# Antibody Fv swaps against a phenylacetic acid degradation protein

A phenylalanine set between a proline and a cysteine marks one loop of this site on the phenylacetic acid degradation protein of Fervidicoccus fontis. The site also takes in a second loop, several strands and parts of helices. All structures and effects on binding here are computed predictions, not measurements.

Target sequence: MSEAINKSEIREKIIEALKGVYDPEIPVNIYDLGLIYEIQVNDDMSVYIRMGLTTPFCPMVSSIVSVVEEEVEKKLSSLGFKKVYVDIDISKPWSAKMITKEGREQLKSIYGYDIVEEMIKREEEMMSSEKT

Starting Fv: VH: DVQLQESGPSLVKPSQTLSLTCSVTGDSVTNYYWSWIRKFPGNRLEYMGYVYNDAEYYYNPSLKSRISITRDTSKNQYYLDLNSVTTEDTATYYCANAYLDYWGQGTLVTVSA VL: DIVLTQSPATLSVTPGNSVSLSCRASQSDNIILHWYQQKSHESPRLLIKAVSILESGIPSRFSGSGSGTDFTLSINSVETEDFGMYFCQQRKHGSVTFGGGTKLEIK

Backbone model:
Amino acid sequence: MSEAINKSEIREKIIEALKGVYDPEIPVNIYDLGLIYEIQVNDDMSVYIRMGLTTPFCPMVSSIVSVVEEEVEKKLSSLGFKKVYVDIDISKPWSAKMITKEGREQLKSIYGYDIVEEMIKREEEMMSSEKT
Amino acid sequence: DVQLQESGPSLVKPSQTLSLTCSVTGDSVTNYYWSWIRKFPGNRLEYMGYVYNDAEYYYNPSLKSRISITRDTSKNQYYLDLNSVTTEDTATYYCANAYLDYWGQGTLVTVSA
Amino acid sequence: DIVLTQSPATLSVTPGNSVSLSCRASQSDNIILHWYQQKSHESPRLLIKAVSILESGIPSRFSGSGSGTDFTLSINSVETEDFGMYFCQQRKHGSVTFGGGTKLEIK
């Protein structure tokens, strides 16, 4: 193990781990859903991840957090990392617009059409029909 | 960047409804979940709840029968209604996003006969 | 619900000295603890997120530590601009709780 931590290389490994974690309802990984807001590699050999949810009252949130923690810890275990903090940030509602190009192509392959475009249309229709 | 400004009465009588407005500038109210927090005399903070829309909201159980948080997308505002106030509701009220990294300046509301 | 208990309620310090502020949680459950500073006539400001991670722009004299139920905010060599209220805060699945606060004041 080197005496210096290459944070960029570690960040790439974390992203690889996150791409292995899937949303329970949308068949694309949480990174390509656009749910990862911040990744911080700390000098004390810990990792901080700030992420959103597709819905703030997701009953699976504890399970998703556990899987993220396990997959990232596993990916980094040989490098001496000890703790992964997963901070759920519900400050912003998720939108299908946040899905990456790669996630959108993956969903197109699965469903046979551009389902993300339909999701965006549905979101826009709901917003235009809201009244107070 | 997002800016938040509270407005409303500074004095409310017991048993009335406290109604406050948060005006959001710099971004759409639809891009965030929005919350209200209050700070009592003696410096204790209490998280009151958050709103996105009619189906996605949370109210602190200690306030659940008295509180309503709503929004108006056409005005880019969201609101606090707290029913049946008592002198114990005297506090400085803050609007903030739900993650609590953007805060308004706060507005003191005194509940007094 | 998780209760956060901060101690002491008031901490008097001479500038240049170091201090530690305590926050204790009622449950041990992978607490993601944040620290806020509130100076007079200002809104709260996030200092430290997730126990130990300094928010951007926060001086390195601030540090956080802890695990389980016991968490500490440390200020190495307190400066006059540091006086004010300090709050710990946690979020668990939509539920937000603040500690009772510690007032840091000049001795």
């Amino acid at each position: 193990m080197s005496e210096a931590i290459n944070k960029s290389e570690i960040r790439e490994k974390i992203i690889e781990a996150l791409k292995g974690v899937y949303d329970p309802e949308i068949p694309v990984n949480i990174y390509d859903l656009g749910l990862i807001y911040e990744i911080q590699v700390n000098d004390d050999m810990s990792v901080y991840i700030r992420m959103g949810l597709t819905t703030p009252f997701c009953p699976m949130v504890s399970s998703i957090v556990s899987v993220v923690e396990e997959e990232v810890e596993k990916k980094l275990s040989s490098l001496g990392f000890k703790k992964v903090y997963v901070d759920i940030d519900i400050s912003k509602p998720w939108s299908a617009k946040m899905i990456t190009k790669e996630g959108r192509e993956q969903l197109k392959s699965i469903y046979g059409y551009d389902i993300v475009e339909e999701m965006i249309k549905r979101e826009e229709e709901m917003m235009s029909s809201e009244k107070t | 960047d997002v800016q938040l400004q509270e407005s409303g009465p500074s004095l409310v009588k017991p048993s009335q409804t406290l109604s406050l407005t948060c005006s959001v500038t710099g971004d759409s109210v639809t891009n965030y979940y929005w919350s209200w927090i209050r700070k009592f005399p003696g410096n204790r903070l209490e998280y009151m709840g958050y709103v996105y829309n009619d189906a996605e909201y949370y109210y602190n159980p200690s306030l659940k029968s008295r509180i309503s948080i709503t929004r108006d997308t056409s005005k880019n505002q969201y609101y606090l209604d707290l029913n049946s106030v008592t002198t114990e509701d005297t506090a400085t009220y803050y609007c903030a996003n739900a993650y609590l990294d953007y805060w308004g300046q706060g507005t003191l509301v005194t509940v007094s006969a | 619900d998780i209760v956060l208990t901060q101690s002491p309620a008031t901490l008097s310090v001479t500038p240049g000295n170091s201090v530690s502020l305590s926050c204790r949680a009622s449950q041990s459950d992978n607490i993601i603890l944040h620290w806020y500073q509130q100076k007079s006539h200002e809104s709260p400001r996030l200092l430290i997120k997730a126990v130990s991670i300094l928010e951007s722009g926060i001086p390195s004299r601030f540090s956080g530590s802890g695990s389980g139920t016991d968490f500490t905010l440390s200020i190495n060599s307190v400066e006059t601009e540091d006086f004010g209220m300090y709050f710990c805060q946690q979020r668990k699945h939509g539920s937000v709780t603040f500690g009772g606060g510690t007032k840091l004041e000049i001795k």

Numbering is sequential along each chain and follows no antibody scheme. Each mutant is built on the best design so far, called the parent.

## Light-chain Lys92→Leu

Light-chain Lys92, in CDR-L3, has no lasting contact with the target. The Lys92→Leu swap is predicted to leave the Fv better able to bind, and this mutant becomes the parent. Leucine finds no partner either, and heavy-chain Tyr33 loses its hold on target Ile90, so the contacts do not explain the gain.

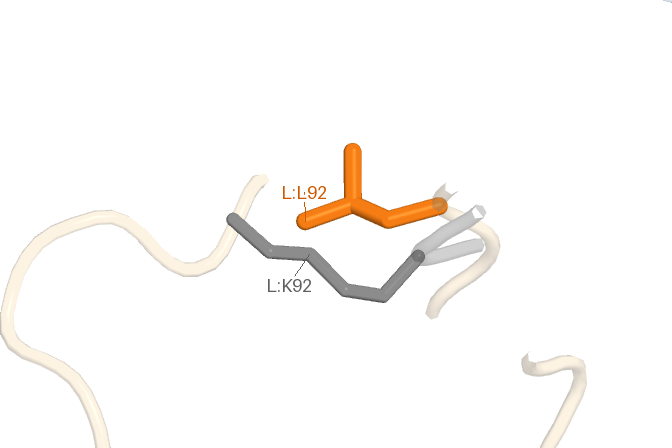
Light-chain Lys92→Leu, with the old side chain gray and the new one orange; target residues, blue in close-ups, are too distant to be drawn here. These views use one predicted model apiece and draw its polar contacts as dashes; the text counts only contacts that most of the models share.

## Light-chain Gly94→Lys

Light-chain Gly94, also in CDR-L3, just grazes target Phe57. Versus the parent, Gly94→Lys is predicted to bind better, and it is carried forward. Lysine only brushes target Phe57 and Pro59. Elsewhere, light-chain Ala50 meets target Asp87, while light-chain Lys49 loses its salt bridge to target Glu38. With so little direct contact, the benefit may come from replacing a flexible glycine and steadying the loop.

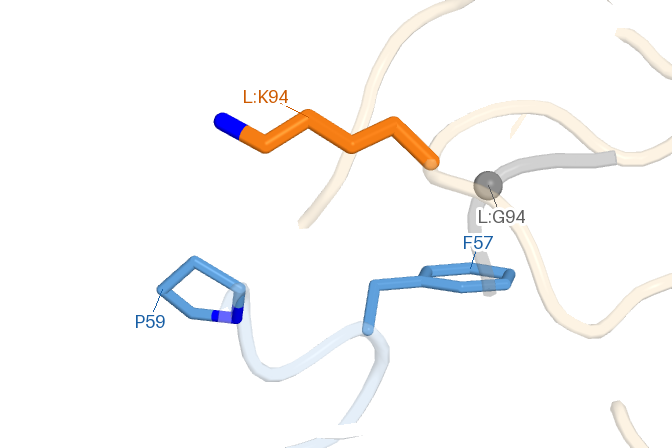
Light-chain Gly94→Lys beside target Phe57 and Pro59.

## Heavy-chain Tyr50→Asp, Tyr52→Ser and Glu56→Asp, light-chain Ile32→Thr

In CDR-H2, heavy-chain Tyr50 rests on target Pro56 and Phe57, heavy-chain Tyr52 rests on target Pro93, and heavy-chain Glu56 has no regular partner. Light-chain Ile32, in CDR-L1, lies against target Asp87. In a word, the prediction for these four swaps is worse, and the parent stays.

The new heavy-chain residues merely skim the target loops, while light-chain Thr32 keeps the isoleucine's contact. Aromatic rings stack well on prolines, so losing the tyrosines is a plausible cause, though no swap is tested alone.

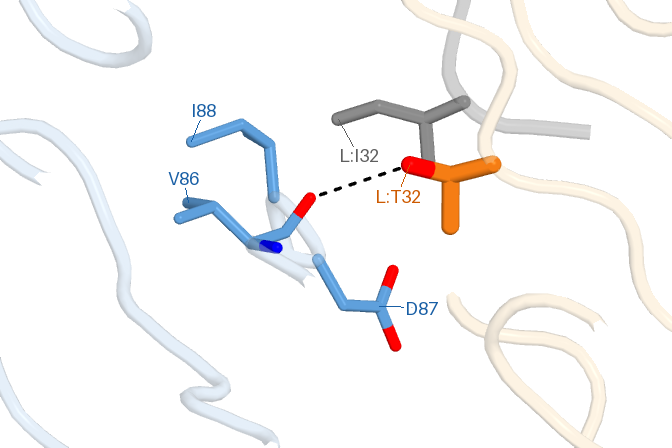
Light-chain Ile32→Thr beside target Val86, Asp87 and Ile88.

## Light-chain Ile32→Val and Ser52→Asp

Light-chain Ile32 sits against target Asp87, and light-chain Ser52, in CDR-L2, lightly touches target Tyr85. This mutant is expected to be far less able to bind and is dropped. Valine preserves the contact with target Asp87, but the new aspartate lands near target Asp44. Repulsion between the acids is a likely cost, although the smaller valine may contribute.

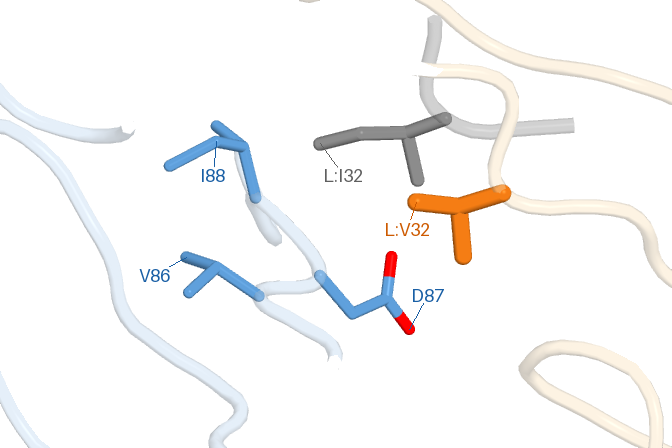
Light-chain Ile32→Val with target Val86, Asp87 and Ile88.

## Heavy-chain Tyr33→Trp and Tyr58→Phe

Heavy-chain Tyr33, in CDR-H1, nestles against target Pro56, Lys92 and Pro93, and its backbone hydrogen-bonds to that of target Ser91. Heavy-chain Tyr58, in CDR-H2, leans on target Phe57. Compared with the parent, the pair binds worse in the prediction and is not kept.

Tryptophan retains the old contacts and adds packing against target Ile90 and Ser91, while the new phenylalanine hardly reaches target Phe57. That loosening, or an awkward fit of the larger tryptophan, may outweigh the added contact.

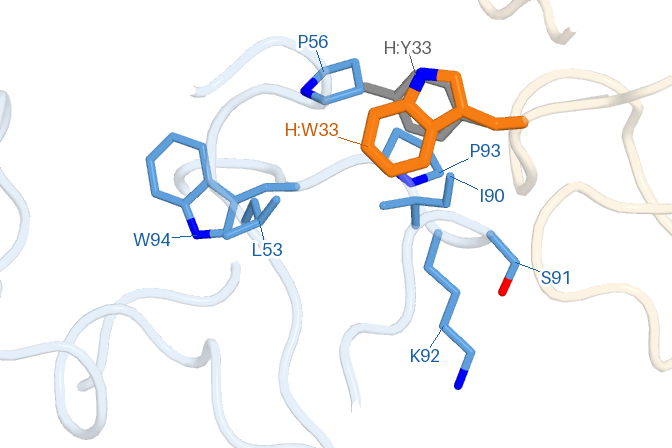
Heavy-chain Tyr33→Trp among target residues including Pro56, Ile90, Ser91, Lys92 and Pro93.

## Light-chain Lys94→Leu

Light-chain Lys94 makes only glancing contact with target Phe57 and Pro59. The predicted effect of Lys94→Leu is best summed up as neutral, so the parent keeps lysine. Leucine settles against target Phe57 with no clear benefit, and the tie suggests that this position does not need a positive charge.

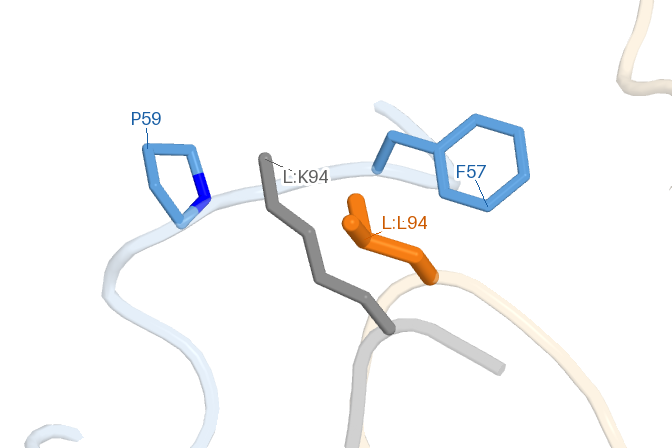
Light-chain Lys94→Leu beside target Phe57 and Pro59.

## Light-chain Lys49→Tyr

Light-chain Lys49, a framework residue, lies along target Tyr48 and close to the like charge of target Arg50. Lys49→Tyr is predicted to leave the Fv less able to bind, and lysine stays.

Tyrosine hydrogen-bonds to target Glu38 and presses against both it and target Tyr48. Among other shifts, heavy-chain Tyr50 leaves target Pro56 and light-chain Ala50 leaves target Asp87. The local contacts look favorable, so the cost may lie in this wider rearrangement.

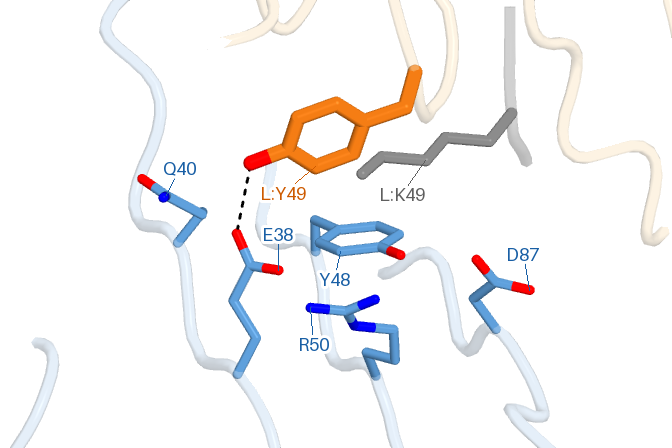
Light-chain Lys49→Tyr with target Glu38, Gln40, Tyr48, Arg50 and Asp87.

## Heavy-chain Tyr99→Arg

Heavy-chain Tyr99, in CDR-H3, hydrogen-bonds to target Asp87 and lies across target Asp87, Asp89 and Ser91. Versus the parent, Tyr99→Arg is predicted to bind far worse and is discarded. The mutant cannot be placed reliably on the target, so its contacts are unknown. Arginine looks like a natural partner for aspartates, but its long, flexible side chain may not fit here in a way that satisfies its charge.

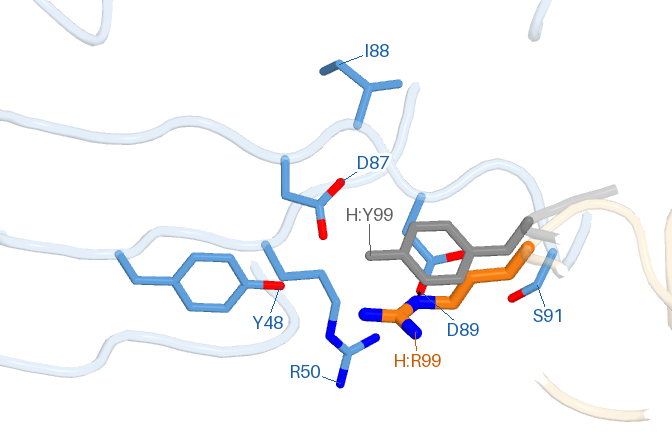
Heavy-chain Tyr99→Arg with target residues including Tyr48, Arg50, Asp87, Asp89 and Ser91.

## Heavy-chain Tyr58→Arg and Tyr99→Asn

Heavy-chain Tyr58 rests on target Phe57, while heavy-chain Tyr99 spans target Asp87, Asp89 and Ser91. In a word, the computed outcome is better, and both swaps enter the parent.

Arginine still lies against target Phe57. Asparagine gives up target Asp87, fits against target Asp89, Ile90 and Ser91, and hydrogen-bonds to the backbone of that isoleucine. Light-chain Asn30 also gains target Ser62, and light-chain Ile32 gains target Val65 and Val86. A short, neutral amide may let the Fv sit closer, though the credit cannot be divided between the swaps.

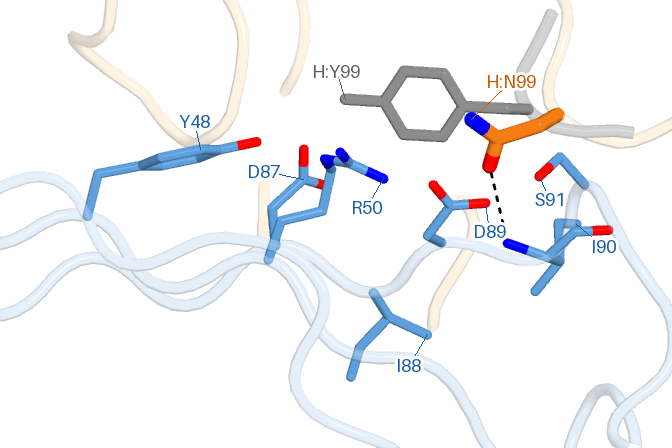
Heavy-chain Tyr99→Asn with target residues including Asp87, Asp89, Ile90 and Ser91.

## Heavy-chain Asn31→Asp and Arg58→Asn

Heavy-chain Asn31, in CDR-H1, skims target Ser91, Lys92 and Pro93, and heavy-chain Arg58 contacts target Phe57. These swaps are expected to leave the Fv about as able to bind as before, so the parent is unchanged.

Aspartate remains just as peripheral, and heavy-chain Asn58 has no steady partner. The arginine's contact therefore seems dispensable, unless gains elsewhere, such as heavy-chain Thr73 against target Glu130, make up for it.

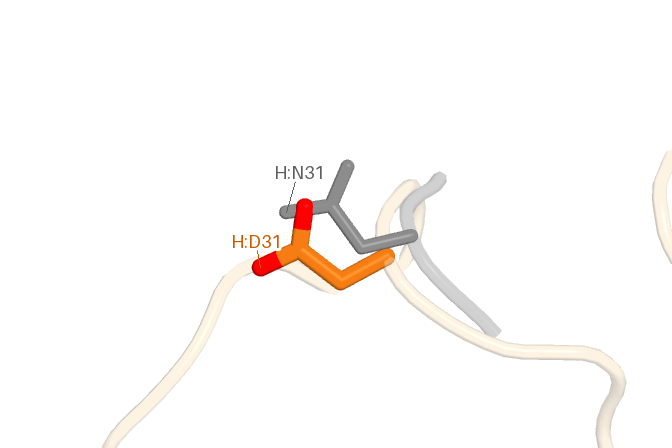
Heavy-chain Asn31→Asp, with no target residue near enough to draw.

## Light-chain Val51→Phe and Lys94→Trp

Light-chain Val51, in CDR-L2, sits on target Tyr85, and light-chain Lys94 grazes target Phe57. Against the parent, this mutant is modelled to bind worse and is set aside.

Phenylalanine keeps target Tyr85, and tryptophan covers target Pro56 and Phe57. However, light-chain Asn30 loses target Ser62 and its hydrogen bond to target Ser66, and heavy-chain Tyr32 loses target Ser91. One or both bulky rings may push the Fv into a poorer fit.

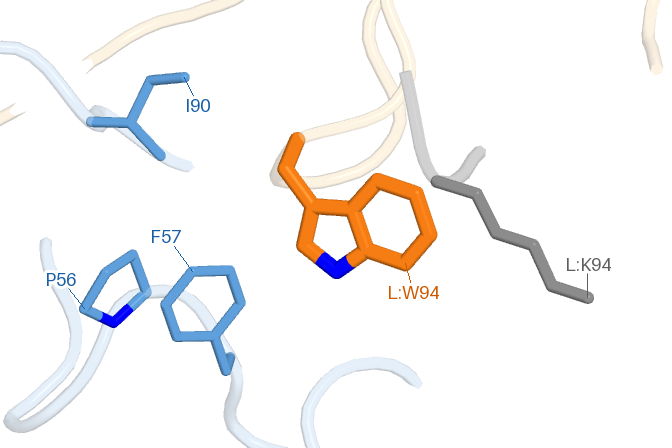
Light-chain Lys94→Trp with target Pro56, Phe57 and Ile90, the old binder overlaid on the new pose.

## Heavy-chain Tyr50→Phe and Asp101→Phe

Heavy-chain Tyr50 lies against target Pro56 and Phe57, while heavy-chain Asp101, in CDR-H3, scarcely reaches target Ser91. In short, the prediction is far worse, and neither swap is kept.

Heavy-chain Phe50 holds the old contacts and adds target Ile90, but heavy-chain Phe101 finds no stable partner. Heavy-chain Asn99 loses its packing and backbone hydrogen bond with target Ile90, bonding to target Asp89 instead. The aspartate may help shape CDR-H3, although the missing tyrosine hydroxyl could also matter.

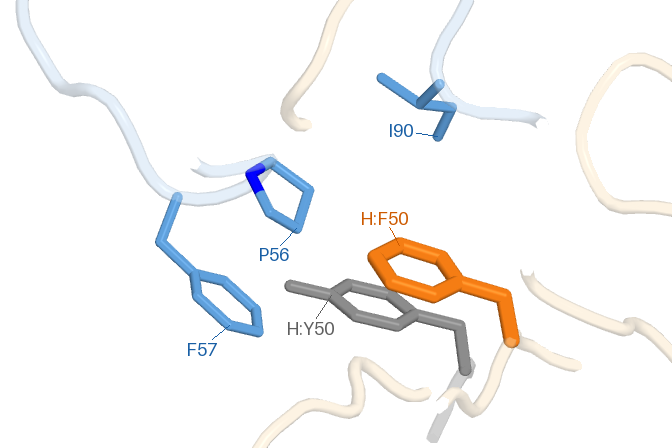
Heavy-chain Tyr50→Phe beside target Pro56, Phe57 and Ile90.

## Heavy-chain Asn31→Asp, light-chain Ile31→Thr, Lys94→Leu and Val96→Tyr

Heavy-chain Asn31 brushes target Ser91, Lys92 and Pro93, and light-chain Ile31, in CDR-L1, has no persistent contact. In CDR-L3, light-chain Lys94 grazes target Phe57 and light-chain Val96 rests against it. Together the swaps are predicted to leave the Fv better able to bind, and all four are carried forward.

Light-chain Leu94 now tucks among target Pro56, Val61, Ile88 and Ile90, a hydrophobic patch well suited to leucine. Light-chain Tyr96 only skims those isoleucines, and both swaps at position 31 remain peripheral. Heavy-chain Tyr33 and Glu56 pick up target Phe57, and heavy-chain Tyr50 hydrogen-bonds to the backbone of target Pro56.

Burying the leucine plausibly helps. Since that swap alone is neutral in an earlier parent, any such benefit probably depends on the other changes around it.

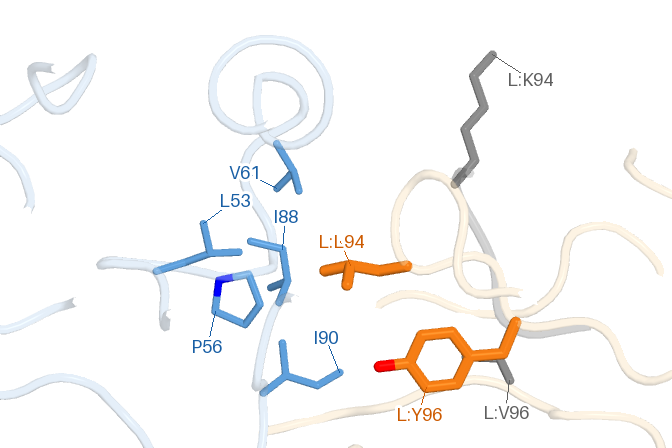
Light-chain Lys94→Leu and Val96→Tyr with target Leu53, Pro56, Val61, Ile88 and Ile90, the old binder overlaid on the new pose.

## Heavy-chain Tyr33→Met, Tyr50→His and Ala98→Met, light-chain Lys49→Ile

Heavy-chain Tyr33 and Tyr50 both contact target Pro56, Phe57 and Ile90 and hydrogen-bond to the target backbone, with the former also reaching target Lys92 and Pro93. Heavy-chain Ala98, in CDR-H3, touches target Ile90. Light-chain Lys49 lies on target Tyr48 and again forms a salt bridge with target Glu38.

Versus the parent, the mutant is predicted to bind far worse and is dropped. No dependable arrangement of the complex emerges. Removing both tyrosines, crowding the alanine's space and deleting a salt bridge could each contribute.

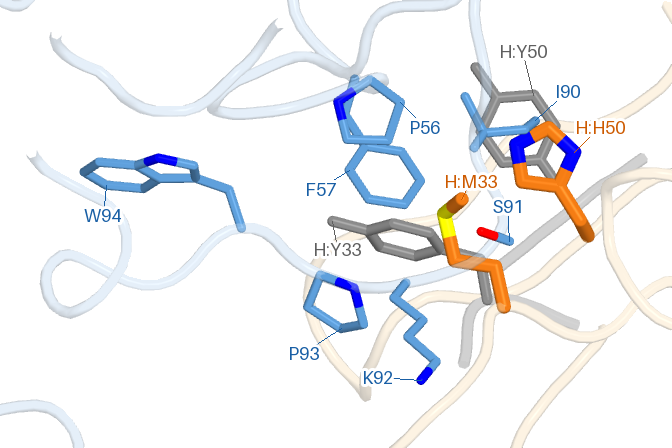
Heavy-chain Tyr33→Met and Tyr50→His, overlaid on the earlier design's pose, with target residues including Pro56, Phe57, Ile90 and Pro93.

## Light-chain Asn30→His and His93→Leu

Light-chain Asn30, in CDR-L1, sits against target Glu69 and hydrogen-bonds to it and to target Lys83. Light-chain His93, in CDR-L3, touches target Ser62. The one-word prediction is worse, so the parent stands.

The new histidine keeps only the hydrogen bond to target Glu69, and leucine still touches target Ser62. Asparagine's amide, able to donate and accept hydrogen bonds at once, may bridge the charged pair better. Leucine may also be a poorer neighbor for a polar serine.

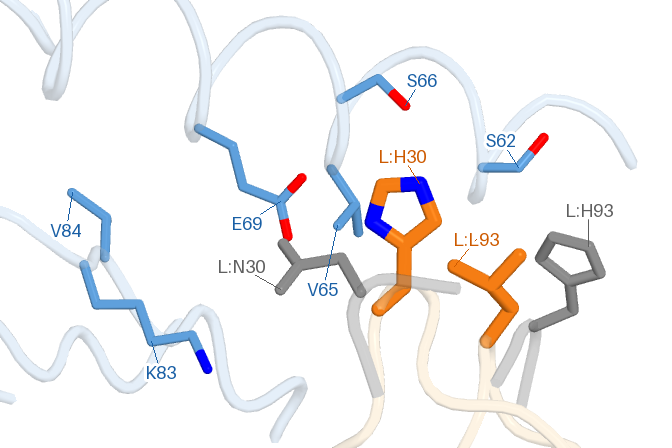
Light-chain Asn30→His and His93→Leu with target residues including Ser62, Glu69 and Lys83.

## The resulting design and what the target wants

The best design overall is the mutant that adds heavy-chain Asn31→Asp and light-chain Ile31→Thr, Lys94→Leu and Val96→Tyr. It inherits heavy-chain Tyr58→Arg and Tyr99→Asn and light-chain Lys92→Leu. Its interface is modelled with confidence, and it is predicted to bind far better than the start.

Final Fv: VH: DVQLQESGPSLVKPSQTLSLTCSVTGDSVTDYYWSWIRKFPGNRLEYMGYVYNDAEYRYNPSLKSRISITRDTSKNQYYLDLNSVTTEDTATYYCANANLDYWGQGTLVTVSA VL: DIVLTQSPATLSVTPGNSVSLSCRASQSDNTILHWYQQKSHESPRLLIKAVSILESGIPSRFSGSGSGTDFTLSINSVETEDFGMYFCQQRLHLSYTFGGGTKLEIK

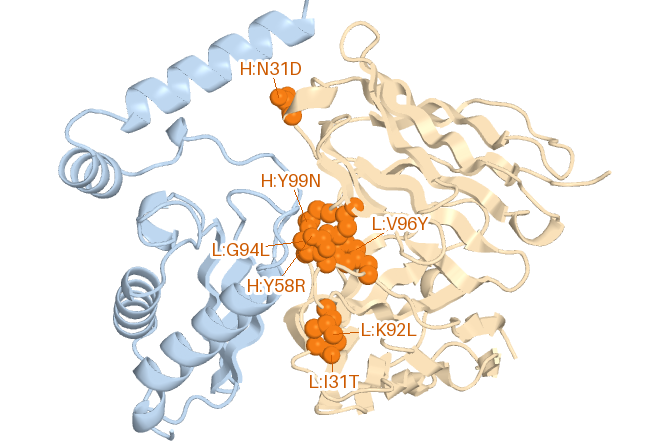
The final complex, with the target pale blue, the binder pale orange and the side chains that differ from the start as orange spheres.

The predictions favor a binder that covers target Pro56, Phe57, Ile90 and Pro93. In the best design, tyrosines at heavy-chain 33, 50 and 52 do this alongside a small alanine at heavy-chain 98 and a leucine at light-chain 94, while a short amide at heavy-chain 99 bonds to the target backbone. On the polar side of the site, they favor lysine at light-chain 49 near target Glu38 and asparagine at light-chain 30 between target Glu69 and Lys83. Isoleucine at light-chain 32 and aspartate at heavy-chain 101 also appear worth keeping. Most of these preferences come from combined swaps and remain tentative.

The clearest predicted liabilities, each tested alone, are arginine at heavy-chain 99 and tyrosine at light-chain 49. The combined swaps also argue against an acid near target Asp44, stripping the heavy-chain tyrosines at 33, 50 and 52, or installing bulky rings simply to add contact.